# Tuning a nanobody against a nucleotidyltransferase domain

The starting design is a 122-residue nanobody modelled against a nucleotidyltransferase domain-containing protein from Eubacteriales. All structures and binding outcomes here are computational estimates, and none has been measured.

The target, possibly one domain of a larger protein: MIEEIRKNHRLMEREKKQIIEQRKQKAIKAANDIAAMLKEKYCVSRVVLFGSLVDGKFDDYSDIDLYVEELEEDYFAALHEAQMIAGEIEVSIACSTDVVDSMRLNIEEKGVQL

The starting nanobody: QVQLQESGGGLVQAGGSLRLSCAVSGSISGISYMGWYRQAPGKQREFVASIRDDGRTYYRDSVKGRFTISRDNAKNTVYLQMNSLKPEDTAVYYCNALKRKGSLAWKYTSYWGQGTQVTVSS

Predicted starting complex, target first:
């Protein structure tokens, strides 16, 4: 009985890790597709991936966090199109004017340019 | 937590006008952006117009000069004035609100209304 409970717990943990890994791979692909779309349609020069996808703490509730320097005129249109690319994974787009200096430094130091 | 109620849709002749309204209620503090989207049968939902909390507005190219988004803060209502309507404007129009999620300025929760039908006859 105790051994069966432990076995079931290990199986559930393995399945959870598989689901999170699949979601992470989907999020990475979506982030690259979104960056390409932003550069092509919205003339964005630089897109930096940051947050849990970069720091290794991505989970079931994590967003795709993207930093761009400018996107003021068409922000809502760009965000909507990014969200359509990402499907169920939530997308957040931070512009340079949206972040405090300490966050900007962290993004520049630890982020991944896409 | 945020409720959106669209109104003002209907049937109109090409060249005519309609004014859509979106009344916002509930926990409205932190709503930074309001927008209108539309979806025609068999097509993807597309952006139409938006307004920021600082009053800046943005429009889909095909509606610039014909549509105007505005906000009445006293009534918590966003409007879409649609002039010179064309048959290709026929769609269900959805109101959208983006509310700040926590203290971060770029993270949002998205809320949608149920939609209002706009039909433009030739």
């Amino acid at each position: 009985m105790i051994e069966e409970i432990r076995k079931n717990h290990r199986l559930m943990e393995r399945e959870k890790k598989q689901i999170i890994e699949q979601r992470k791979q989907k999020a990475i692909k979506a982030a690259n597709d979104i960056a390409a779309m932003l550069k092509e349609k919205y003339c964005v020069s630089r897109v930096v991936l940051f947050g849990s996808l970069v720091d290794g703490k991505f989970d079931d509730y994590s967003d795709i966090d993207l930093y761009v320097e400018e996107l003021e005129e068409d922000y809502f249109a760009a965000l909507h199109e990014a969200q359509m690319i990402a499907g169920e994974i939530e997308v957040s787009i931070a512009c340079s004017t949206d972040v405090v200096d300490s966050m900007r430094l962290n993004i520049e130091e630890k982020g991944v340019q896409l | 937590q945020v409720q959106l109620q669209e109104s003002g849709g209907g049937l109109v002749q090409a060249g005519g006008s309609l004014r859509l309204s979106c009344a916002v209620s509930g926990s409205i503090s932190g709503i930074s952006y309001m927008g209108w989207y539309r979806q025609a049968p068999g097509k993807q939902r597309e952006f139409v117009a938006s307004i920021r909390d600082d009053g800046r507005t943005y429009y889909r190219d095909s509606v610039k000069g014909r549509f105007t988004i505005s906000r009445d803060n006293a009534k918590n209502t966003v409007y879409l004035q649609m002039n010179s309507l064309k048959p290709e404007d026929t769609a269900v129009y959805y109101c959208n609100a983006l509310k700040r999620k926590g203290s971060l300025a770029w993270k949002y929760t998205s809320y949608w209304g149920q939609g209002t039908q706009v039909t433009v006859s030739s």

Numbering runs sequentially along each chain and follows no antibody scheme.

The nanobody sits across two neighbouring patches. On a target helix, F76 is surrounded by the binder's Y33, Y37, F47, S50 and L98, while H80 meets the binder's Y37, R45 and W112. The long CDR3 loop reaches the second patch, laying W106 against the target's strands and forming salt bridges through K101 and K107.

Each candidate carries two substitutions in the nanobody and is compared with the incumbent, the best design so far.

## L104F and Y108F

What do two phenylalanines do in CDR3? L104 has no steady contact with the target, and Y108 packs against target Y75.

The modelled interface is about as good as before, and the incumbent stays. F104 also finds no lasting partner, while F108 keeps the contact with Y75. The tyrosine's hydroxyl seems dispensable here.

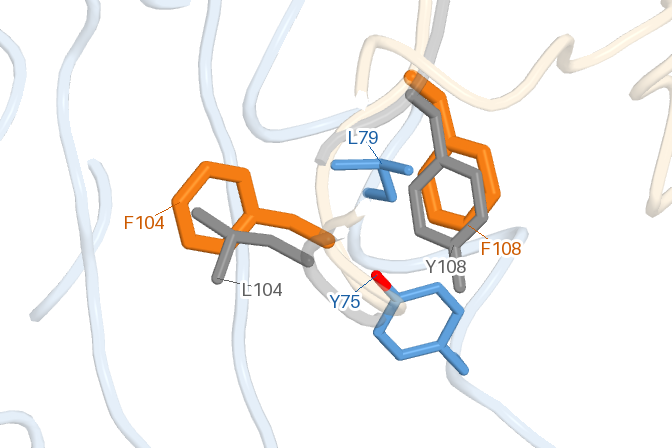
Y108F and L104F with target Y75 and L79, showing old side chains in gray, new ones in orange and target residues in blue. Each close-up shows one of several predicted models, with close polar atoms joined by dashes; some don't hold up in repeat predictions, and the text doesn't count them.

## L98I and K107Y

Can isoleucine replace L98, which touches target F76, while tyrosine replaces K107, which pairs with target D63 and D65?

The candidate underperforms badly in silico and has no reliable pose. Losing a positive charge beside two aspartates is a plausible cause, though isoleucine's branching near the backbone could also disturb the fit.

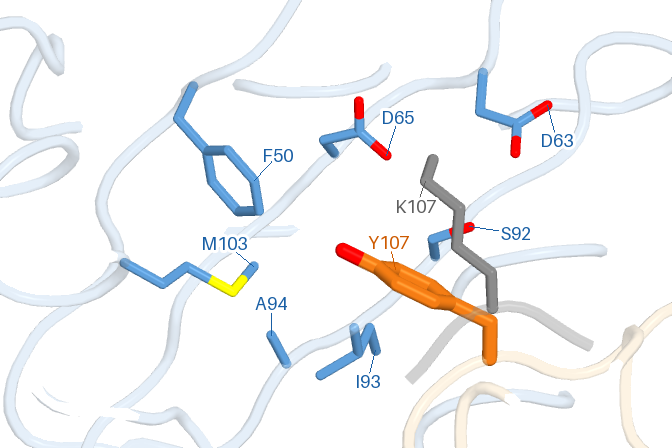
K107Y with target residues including D63, D65 and S92.

## Y33F and K101L

How does a less polar pair fare? Y33 in CDR1 rests on target F76, and K101 forms a salt bridge with target E90.

Predicted binding is far worse, and the model cannot place the nanobody with confidence. Leucine cannot make the salt bridge and phenylalanine lacks a hydroxyl, but their effects cannot be separated.

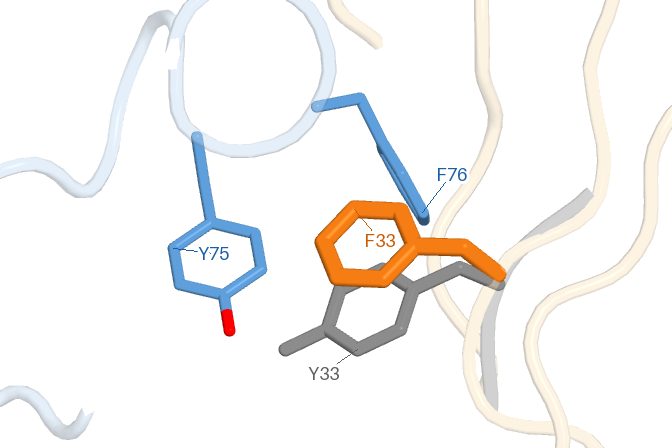
Y33F, laid onto the earlier design's pose, with target Y75 and F76.

## S50H and W106I

What if one side chain grows while another shrinks? S50 in CDR2 sits against target F76, and W106 covers target F50, I93, A94, D98, V99 and M103.

Together these are predicted to be very harmful, leaving no dependable pose. Isoleucine probably covers too little of the tryptophan's broad patch, and histidine may crowd F76.

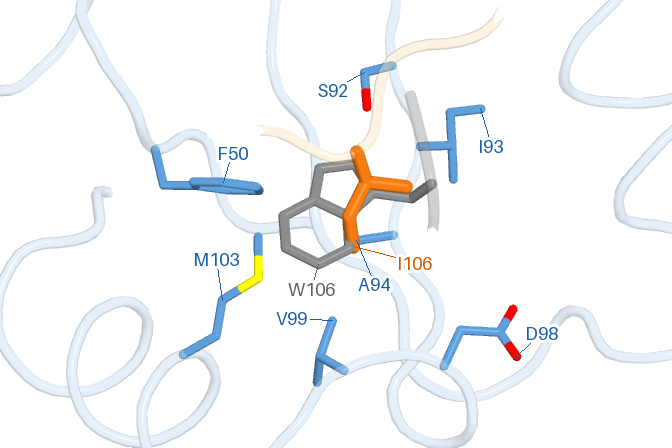
W106I with target residues including F50, I93, A94 and M103.

## R56I and K107R

Can arginine stand in for the lysine that pairs with target D63 and D65? Its companion substitution replaces R56, which has no steady target contact.

This candidate is predicted to bind worse, and its placement is uncertain. Arginine preserves the charge, so its larger, flatter tip may be a poor fit, although R56I could also be responsible.

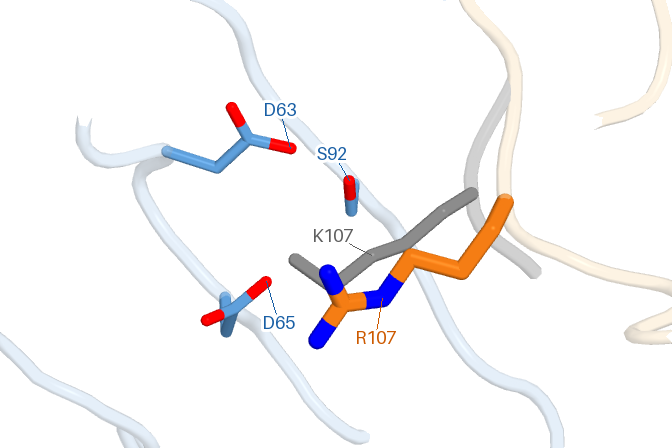
K107R with target D63, D65 and S92.

## A105P and Y108R

What happens with proline and arginine in CDR3? A105 only grazes target D98, and Y108 leans on target Y75.

The modelled interface improves, and this candidate becomes the incumbent. P105 packs against D98. R108 forms a salt bridge with that aspartate and both packs against and hydrogen-bonds to Y75. The binder's Y37 and N96 also gain contact with target F76, and L98 with Y75. Proline may steady the loop while arginine adds polar partners, but neither can be credited alone.

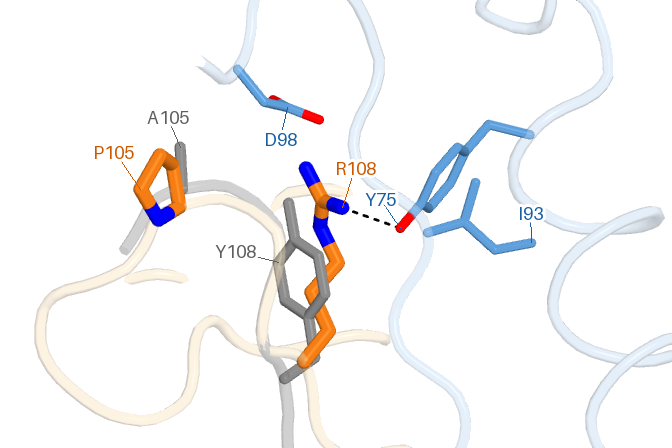
Y108R and A105P with target Y75, I93 and D98.

## R52K and N96R

What comes of removing one arginine and adding another? In the incumbent, R52 has a salt bridge to target E72, and N96 touches target F76.

The pair outperforms in silico and is carried forward. K52 has no steady contact, but R96 lies against target F76 and H80 and hydrogen-bonds to the F76 backbone, a bond that the binder's Y37 gives up. Arginine's long reach along the helix is the likelier source of the gain.

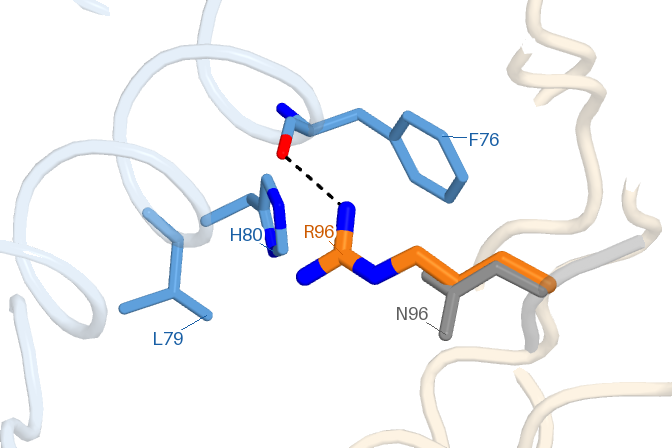
N96R with target F76, L79 and H80.

## W106Y and R108F

Does CDR3 suit a smaller ring at 106 and a ring again at 108? W106 now covers target F50, S92, A94, D98, V99 and M103, while R108 engages target Y75 and D98.

Predicted binding is better, making this the new incumbent. Y106 keeps most of the patch, trading V99 for I93. F108 gives up arginine's polar bonds but packs against Y75 and target L79. The binder's K107 gains a hydrogen bond to target S92, while L98 loses Y75. A closer overall fit may outweigh the lost salt bridge.

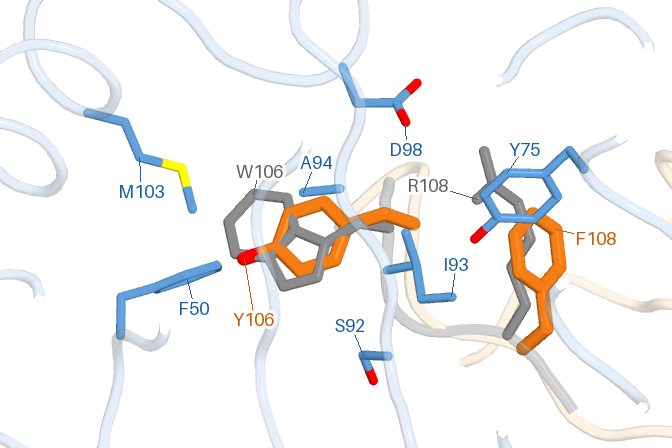
W106Y and R108F with target residues including F50, Y75, S92 and I93.

## S50R and F108Y

Is there room for arginine where S50 meets target F76, and for a hydroxyl where F108 meets target Y75 and L79?

The modelled interface deteriorates sharply, with no trustworthy pose. Tyrosine and phenylalanine looked interchangeable at 108 earlier, so suspicion falls on R50. Like histidine, it may be too bulky beside F76.

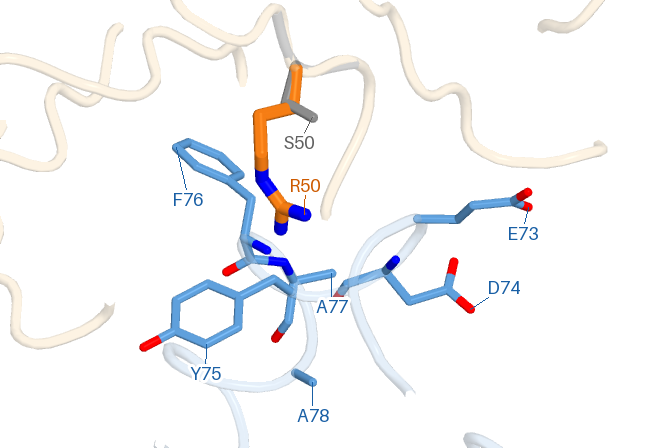
S50R, laid onto the earlier design's pose, with target residues E73 through A78.

## Y33G and R56Y

What follows from stripping a ring from CDR1 and adding one to CDR2? Y33 currently touches target Y75 and F76, and R56 now pairs with target E72.

The candidate is predicted to bind far worse. G33 hardly reaches F76, and Y56 finds no steady partner. The binder's Y37 and F47 lose F76 and R96 loses its backbone hydrogen bond, although K52 gains F76 and K107 packs against target S92. The enclosure around F76 appears to loosen just as a salt bridge disappears.

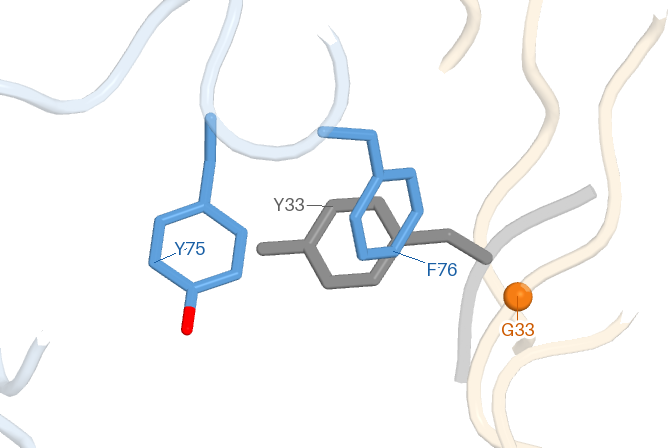
Y33G with target Y75 and F76.

## Y33I and Y58K

Can isoleucine and lysine replace two tyrosines? Y33 contacts target Y75 and F76, and Y58 rests against target E73.

The pair is predicted to be harmless but no advance, so the incumbent stands. I33 keeps F76, and the binder's L98 picks up Y75. K58 forms a salt bridge with target D74, and K52 hydrogen-bonds to the backbone of target E72. Position 33 evidently need not be aromatic, at least with these compensating contacts.

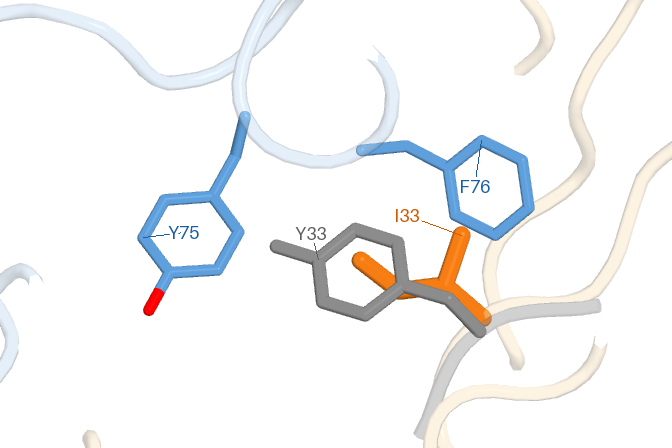
Y33I with target Y75 and F76.

## G35T and Y106D

How do threonine and aspartate fare where G35 just brushes target F76 and Y106 spreads over the target's strands?

They underperform heavily in silico, and no convincing pose emerges. Aspartate puts a short, charged group on a largely nonpolar patch near target D98, a likely mismatch. Threonine may add crowding at F76.

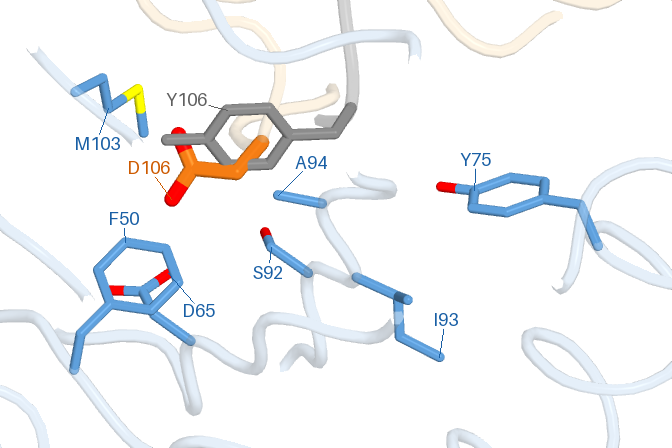
Y106D with target residues including F50, I93, A94 and M103.

## Y33E and Y106F

What if Y33, beside target Y75 and F76, turns acidic while Y106, on the strand patch, loses its hydroxyl?

The prediction is much poorer binding, with the nanobody's position unresolved. Glutamate is probably an awkward neighbour for two aromatic rings near the target's acidic E72 and E73. That leaves the cost of Y106F unclear.

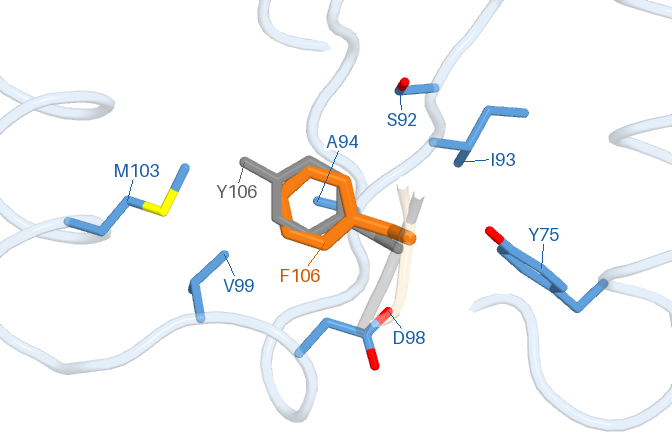
Y106F with target residues including S92, I93, A94 and D98.

## M34L and R96H

Can leucine replace M34, which scarcely contacts target F76, while histidine replaces R96, which holds target F76 and H80?

This combination is predicted to do considerable harm. Neither new residue keeps a steady contact. Elsewhere, the binder's Y33 loses target Y75, R56 loses E72 and L98 loses L79. Histidine probably lacks the reach to do arginine's job.

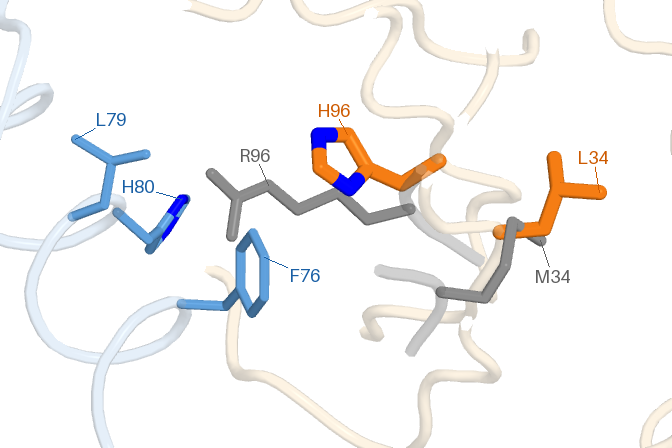
R96H and M34L with target F76, L79 and H80.

## G35Q and Y58F

What does glutamine do in place of G35, at the margin of target F76, when Y58, against target E73, becomes phenylalanine?

The modelled interface deteriorates greatly. Both new side chains touch F76, yet the binder's Y37 loses that ring, Y33 loses target Y75 and R56 loses its salt bridge. The new contacts may simply displace better ones.

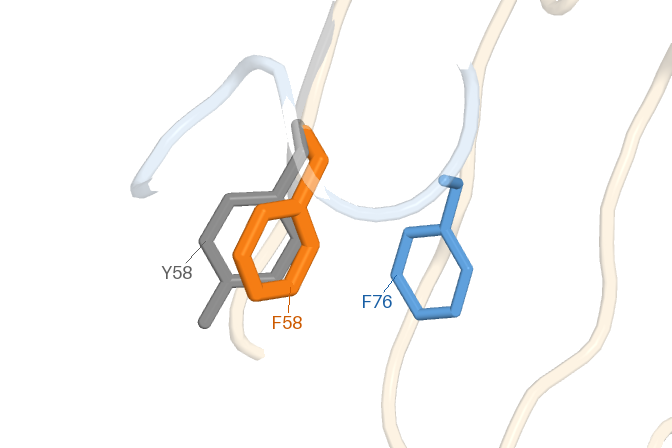
Y58F with target F76, showing the old binder laid onto the new pose.

## Y33D and L98V

Will shorter side chains serve around the target helix? Y33 touches its Y75 and F76, and L98 its F76 and L79.

The candidate falls far behind in silico. The pose shifts, with D33 and V98 each retaining only F76. The binder's Y37, F47 and S50 all lose that ring, while K107 gains packing against target S92. Reduced bulk and an added negative charge may both unsettle the site.

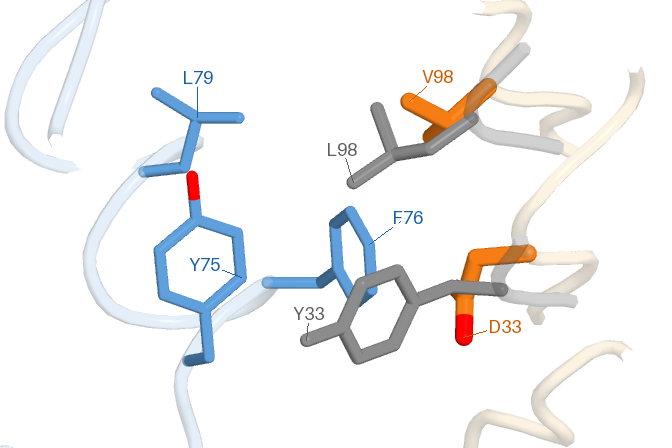
Y33D and L98V with target Y75, F76 and L79.

## Y106F and K107S

What happens when two neighbours are trimmed? Y106 covers the strand patch, and K107 bonds with target D63, D65 and S92.

Predicted binding drops steeply, and the model settles on no clear pose. Serine cannot replace the salt bridges, which could suffice as an explanation. Y106F has now appeared in two poor candidates, but never alone.

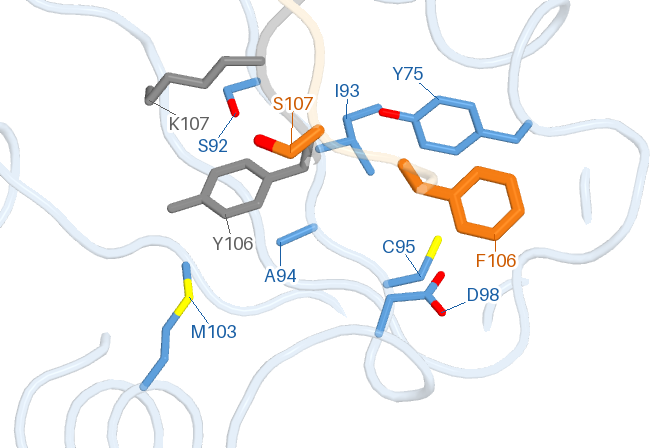
Y106F and K107S with target residues including S92, I93, A94 and D98.

## R96N and K107R

How does restoring asparagine at 96 combine with arginine at 107? R96 engages target F76 and H80, and K107 engages target D63, D65 and S92.

The candidate is predicted to bind much worse. N96 has no steady contact, and R107 keeps only D65. The binder's K101 gains target D63, K64 gains E73 and Y58 gains F76, but Y33 loses Y75, Y37 loses F76 and R56 loses E72. Both patches appear to suffer.

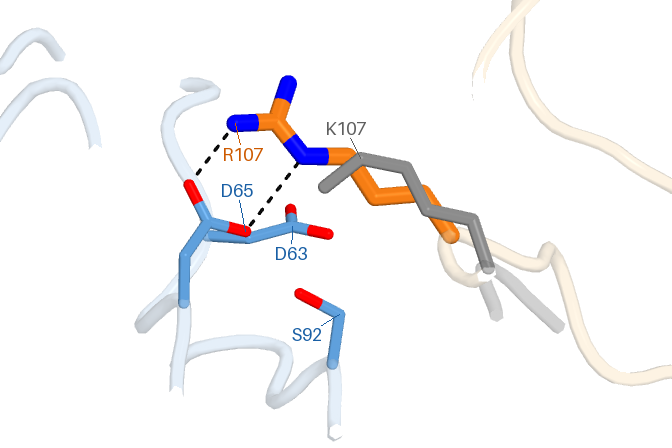
K107R with target D63, D65 and S92.

## The resulting design

The best design is the incumbent established by W106Y and R108F. Relative to the start it carries R52K, N96R, A105P, W106Y and Y108F. It is predicted to bind far better, with a confidently modelled interface.

Its sequence: QVQLQESGGGLVQAGGSLRLSCAVSGSISGISYMGWYRQAPGKQREFVASIKDDGRTYYRDSVKGRFTISRDNAKNTVYLQMNSLKPEDTAVYYCRALKRKGSLPYKFTSYWGQGTQVTVSS

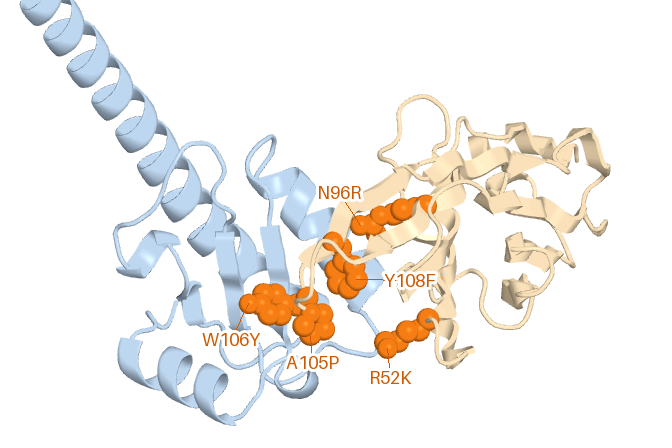
The whole final complex, with the target in pale blue, the binder in pale orange and side chains that differ from the start as orange spheres.

## What this target wants

On the helix, the predictions favor enclosing target F76 with the binder's Y33, Y37, F47, S50 and L98, with arginine at 96 reaching its backbone and target H80. Position 33 accepts tyrosine or, in one pairing, isoleucine. Phenylalanine at 108 suits target Y75 and L79.

On the strands, they favor an aromatic with a hydrogen-bond donor at 106, tyrosine or tryptophan, preceded by proline. Lysine at 107 suits target D63, D65 and S92, and every candidate replacing it fares worse. The binder's K101 and R56 supply further positive charge for target E90 and E72.

The predictions argue against enlarging the binder's G35 or S50, putting glycine or an acid at 33, shortening R96, or removing the ring at 106. Because every substitution came with a partner, these are patterns across candidates, and the effect of any single one remains an inference.